Designing a minibinder against an Oceanispirochaeta DUF493 protein

The target was a DUF493 domain-containing protein from Oceanispirochaeta.

Target sequence: MKKNKIAYPCTWSFRAIGINKEDMIRDIKIIMASRKYELKDANKKGKYLSLNLSLWVHSEIERNGIFNTIKSCDSVTVVL

Starting binder: MDEIRKQLQEFLKQLKKEVKKKLKAAGLNEDKVVDEMLAEMGEAIKEFIKEDGSPEAMQQVKEQLTEKIVKRAKRKKKN

Folding the sequences together gives this model.
Amino acid sequence: MKKNKIAYPCTWSFRAIGINKEDMIRDIKIIMASRKYELKDANKKGKYLSLNLSLWVHSEIERNGIFNTIKSCDSVTVVL
Amino acid sequence: MDEIRKQLQEFLKQLKKEVKKKLKAAGLNEDKVVDEMLAEMGEAIKEFIKEDGSPEAMQQVKEQLTEKIVKRAKRKKKN
Repeated sequence: MKKNKIAYPCTWSFRAIGINKEDMIRDIKIIMASRKYELKDANKKGKYLSLNLSLWVHSEIERNGIFNTIKSCDSVTVVL
Repeated sequence: MDEIRKQLQEFLKQLKKEVKKKLKAAGLNEDKVVDEMLAEMGEAIKEFIKEDGSPEAMQQVKEQLTEKIVKRAKRKKKN
């Protein structure tokens, strides 16, 4: 059974997890380019910490593109 | 409480198996790197299970960790 389709544009949130907060902030800033976004600290778990990234996305293609770009960063161990 | 620990232990077992399988296929034996990374990740993974231990979320975590560990192990071999 298919789920309801997400209505775009919308606000979308990602959680990026890694070891170095400053490296993740730098990489996320580069990915965001001129986009407006919100980046908040979440939790630190041992040597790992997470950042919550929220932004306005215009399509599923844009959302998935951003997700895959974040996932590919060396500073980011996991993105959800 | 025991359920989270059991889920963590099973997850780590599967993750280690997946990573070793991929490294063996590439002709690599990087057990030290794998063991070190898994030891470093254990507490973070435990907290992810507590926050969202859904099968979908945990599958994403496993896939991404597998890729990162393999990439890290290959990078050390190159040196």

All structures and binding outcomes were computed rather than measured.

The D35->N mutant's predicted affinity stayed about level with the starting design. This helix 2 position made no lasting target contact as either acid or amide, so the change was dropped.

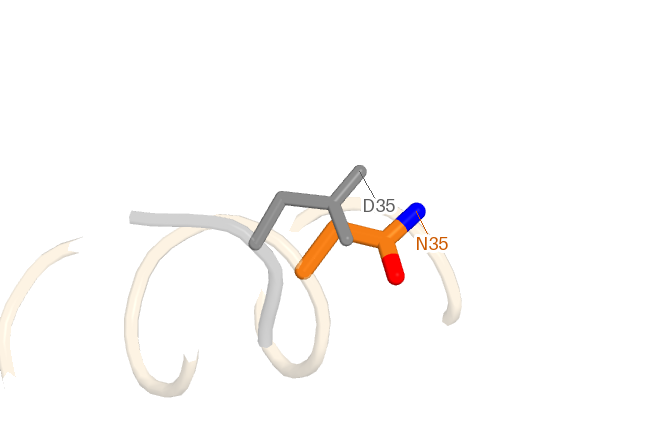
D35->N, with no target residue near enough to draw; close-ups show old side chains in gray, new ones in orange and target residues in blue. Throughout, dashed lines are the polar contacts of just the one model drawn; the text goes by what most predictions agree on, which may be fewer bonds.

Consider Q7->M + F48->L + K77->A, which improved predicted binding and became the running best. Binder positions 7 and 77 stayed clear of the target. On helix 2, L48 rested against target I17, as F48 had. A smaller aliphatic group may have fitted this strand residue better, but no change was tested alone.

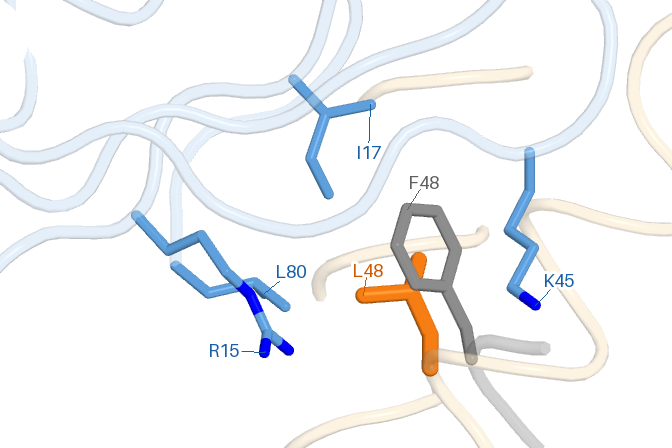
F48->L with target R15, I17, K45 and L80.

The E3->K + Q60->N + T66->A mutant was judged better in the model, and all three changes were carried forward. Binder positions 3 and 66 made no steady contact. On helix 3, Q60 had grazed target F67 and L80, and the shorter N60 also brushed V79, while binder V61 lost its packing on target L80. These small shifts did not explain the gain.

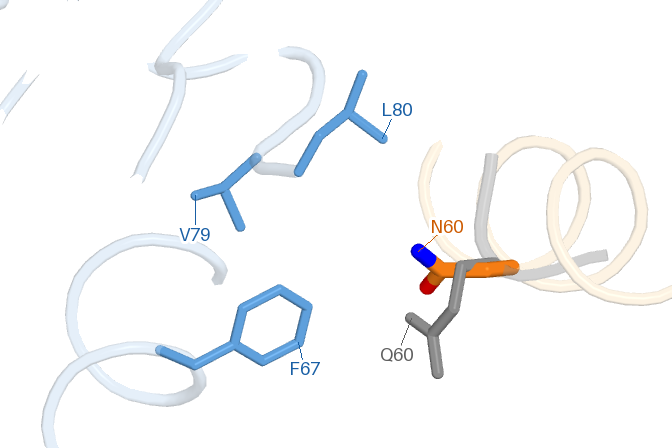
Q60->N with target F67, V79 and L80.

A44->L + L65->S + E67->P seemed to hurt predicted binding badly and was discarded. Binder L44 reached beyond target Y48 to I17, N43, K45 and L49, while binder E40 lost its salt bridge to target K47. On helix 3, the small, polar S65 only skimmed target V78, where leucine had packed. P67 made no contact, but proline lacks the backbone NH a helix needs and may have distorted this one. Any of the three could have contributed.

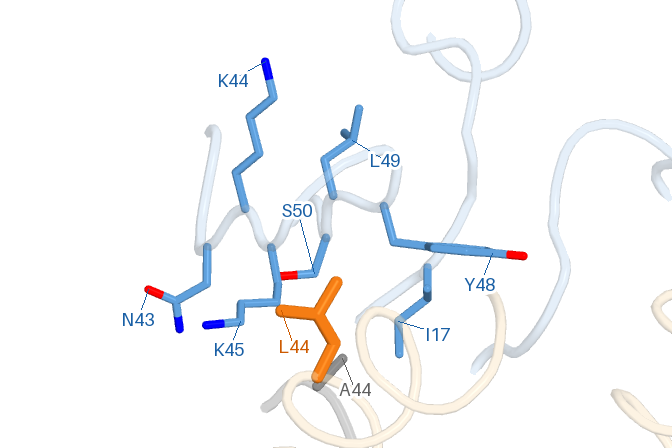
A44->L with target I17, N43, K45, Y48 and L49, the old binder overlaid on the new pose.

With K62->R, the binder was predicted to bind about as strongly as the running best. The change preserved a positive charge at a helix 3 position without steady target contact, and it was not kept.

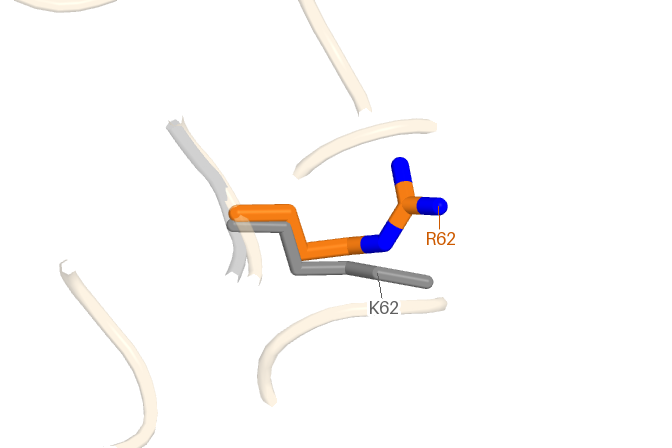
K62->R, with no target residue close enough to show.

The E40->F + L48->A + E51->K mutant's predicted affinity sank far below the running best. Binder E40 and E51 had paired with target K47 and R15. Both salt bridges vanished, and binder A48 lost the contact with target I17. The binder docked differently, with F40 against target I17, Y48 and their neighbors, and K51 at target W12 and S13. Putting a positive charge in place of an arginine's partner plausibly helped displace it. The mutant was set aside.

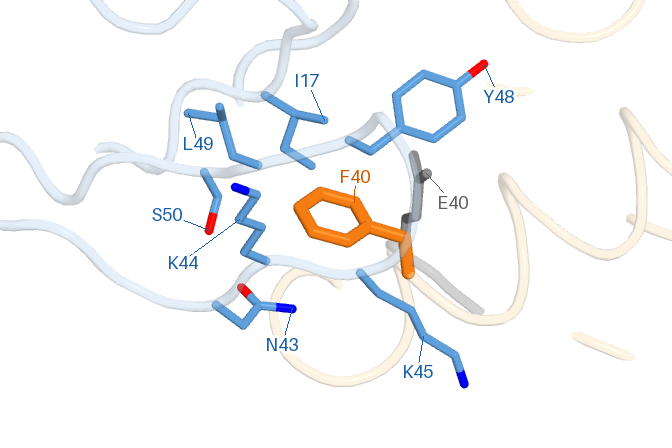
E40->F with target I17, N43, K44, K45, Y48 and L49, the old binder superimposed on the new pose.

A44->L on its own improved predicted binding and became the running best. Alanine at this helix 2 position had packed only on target Y48, whereas leucine spanned Y48 and I17. Packing by binder M41, L48 and V61 receded, so one larger hydrophobic side chain covering both strand residues was apparently worth more. This also suggested that L65->S, E67->P or both had spoiled the earlier mutant containing L44.

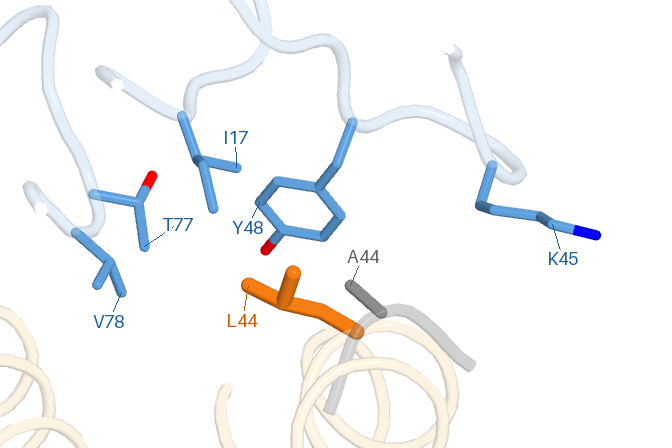
A44->L with target I17, K45, Y48, T77 and V78.

The A25->K + E47->D + K76->A mutant was judged equivalent in predicted binding and was not adopted. Binder positions 25 and 76 had no steady contacts. On helix 2, E47 had lain against target K45, which the shorter D47 hardly reached. That packing seemed to matter little, at least with the negative charge retained.

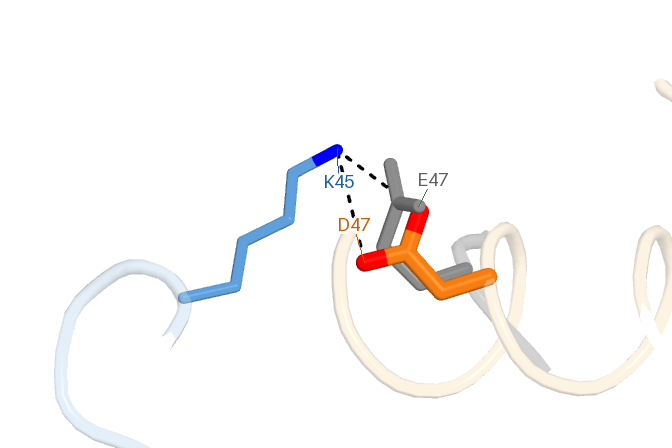
E47->D with target K45.

Q64->V + K68->P + R75->K cut predicted binding sharply and was rejected. All three sat on helix 3. Binder Q64 had hydrogen-bonded to the backbone of target V79, and binder K68 to the backbone of target K71, C73 and V76. Valine and proline kept some packing, but their side chains could not make those bonds, and proline may also have bent the helix. The pose shifted, and neither K75 nor binder K71 held a salt bridge to target D74.

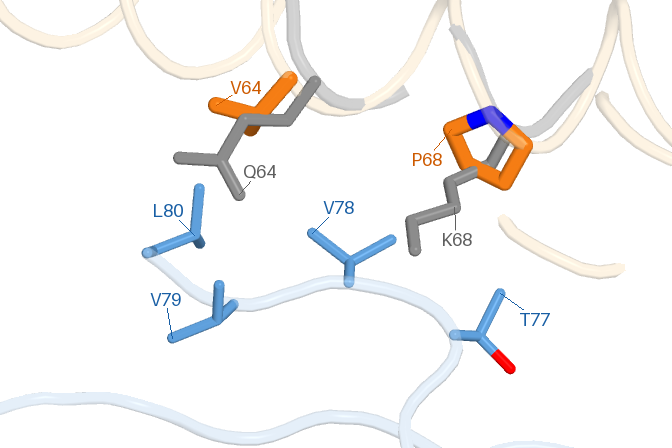
Q64->V + K68->P with target T77, V78, V79 and L80, the old binder overlaid on the new pose.

The E47->Q + L48->A + E67->A binder was predicted to bind far more weakly than the running best, which stood. The neutral Q47 moved from target K45 to I17, A48 packed on target L80, and A67 lost a faint contact with target K71. Elsewhere, binder K50 came near the like-charged target K45, binder K68 lost its bonds to the backbone of target K71 and C73, and binder K71 parted from target D74. Changes at modest contacts had apparently unsettled the polar ones.

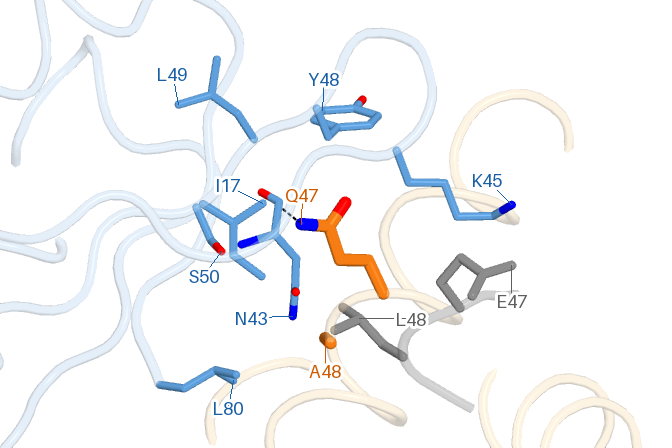
E47->Q + L48->A with target I17, K45, Y48 and L80.

D35->N, now made on the L44 design, again left predicted affinity about level. The position still had no steady target contact, and aspartate stayed.

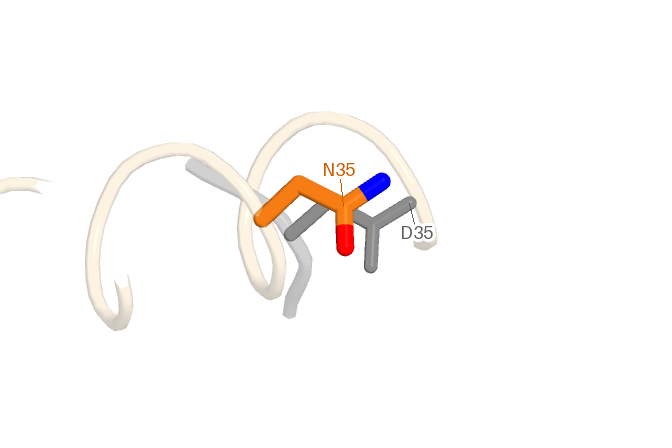
D35->N, without any target residue in drawing range.

Consider E40->R + M41->A + E51->F, which greatly worsened predicted binding and was dropped. Binder positions 40 and 41 lost their light contacts around target Y48. Binder F51 gave up the salt bridge to target R15 and lay against target K45, Y48, L49 and S50, while binder R75 separated from target D74. The new aromatic packing apparently could not make up for the lost charge pairs.

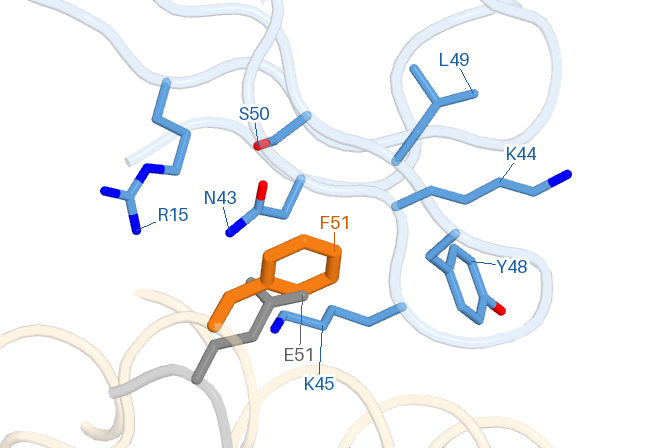
E51->F with target R15, K45, Y48, L49 and S50, the old binder superimposed on the new pose.

The E30->D mutant was judged equivalent to the running best in the model and was not kept. It shortened an acidic side chain in a binder loop that made no steady target contact either way.

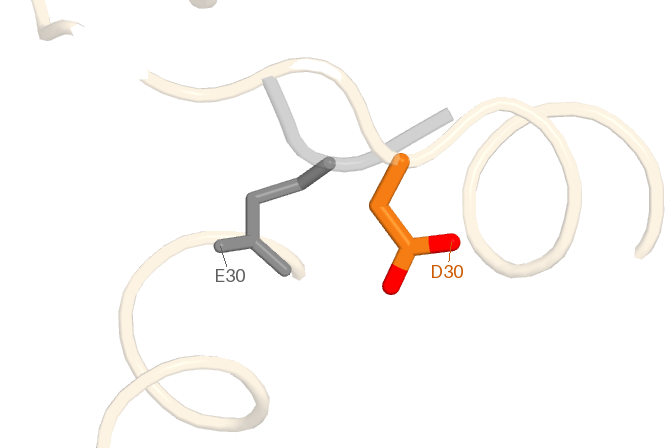
E30->D, with no target residue near enough to appear.

E47->D + E51->W + K71->E seemed to hurt predicted binding severely and was discarded. Binder D47 still packed on target K45 and had been tolerated before, which pointed to the other changes. Binder W51 lay against target R15 and L80 but offered the arginine no countercharge. Binder E71 turned a salt bridge with target D74 into a meeting of two acids, which would be expected to repel.

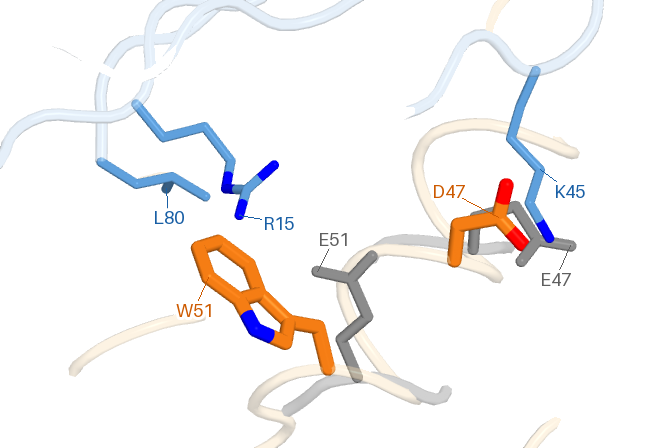
E51->W + E47->D with target R15, K45 and L80.

With E47->P + L48->I + Q64->L, the binder was predicted to bind far more weakly, and the running best stood. The model could not place this mutant reliably, so its contacts were unknown. Proline may have disrupted helix 2, and leucine could not replace the hydrogen bond from binder Q64 to the backbone of target V79.

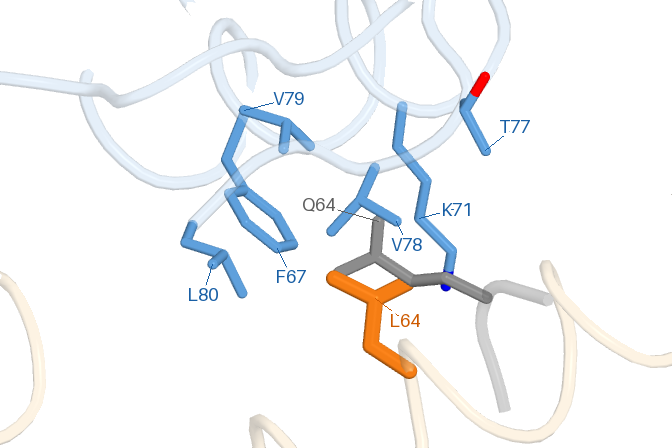
Q64->L with target F67, K71, V78, V79 and L80.

The L48->R + E51->L + K68->N mutant's predicted affinity also sank far below the running best, and it was rejected. Its docking was too uncertain to interpret. Chemically, binder R48 put a charge near hydrophobic target I17 and L80, and L51 could not pair with target R15. Binder N68 was probably too short to bridge the target backbone groups that lysine had reached.

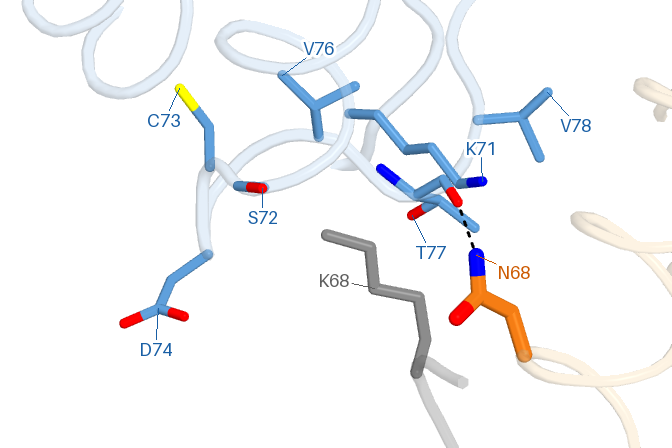
K68->N with target K71, C73, V76 and T77.

The best design overall carried E3->K + Q7->M + A44->L + F48->L + Q60->N + T66->A + K77->A. It was predicted to bind far better than the start, with a confidently modelled interface.

Final binder: MDKIRKMLQEFLKQLKKEVKKKLKAAGLNEDKVVDEMLAEMGELIKELIKEDGSPEAMQNVKEQLAEKIVKRAKRKAKN

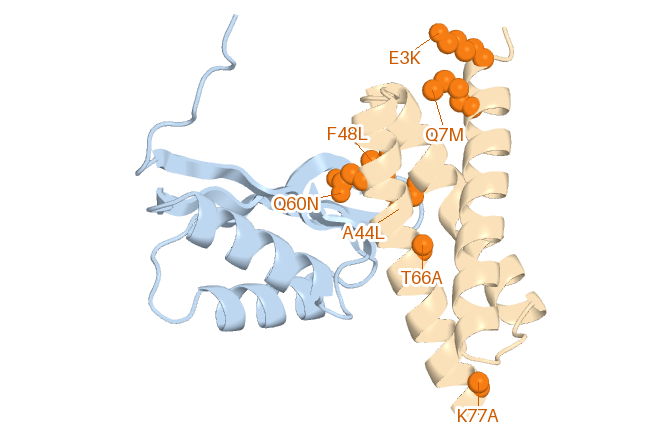
The final complex, with the target pale blue, the binder pale orange and side chains differing from the start as orange spheres.

On binder helix 2, the predictions favored leucine at 44 to cover target I17 and Y48, the only gain traced to a single change. They also favored glutamate at 51 opposite target R15, an acid at 47 beside target K45, and leucine nearby at 48. On helix 3, they favored Q64 bonding to the backbone of target V79, L65 packing on target V78, and K68 reaching the backbone of target K71, C73 and V76. Positive side chains at binder 71 and 75 complemented target D74.

The predictions disfavored prolines within these helices, alanine at binder 48, an acid facing target D74, and trading the salt bridges or backbone hydrogen bonds for hydrophobic bulk. Each warning came from mutants with several changes, so the individual costs remained uncertain. Conservative changes at binder 30, 35 and 62, outside the interface, made little predicted difference.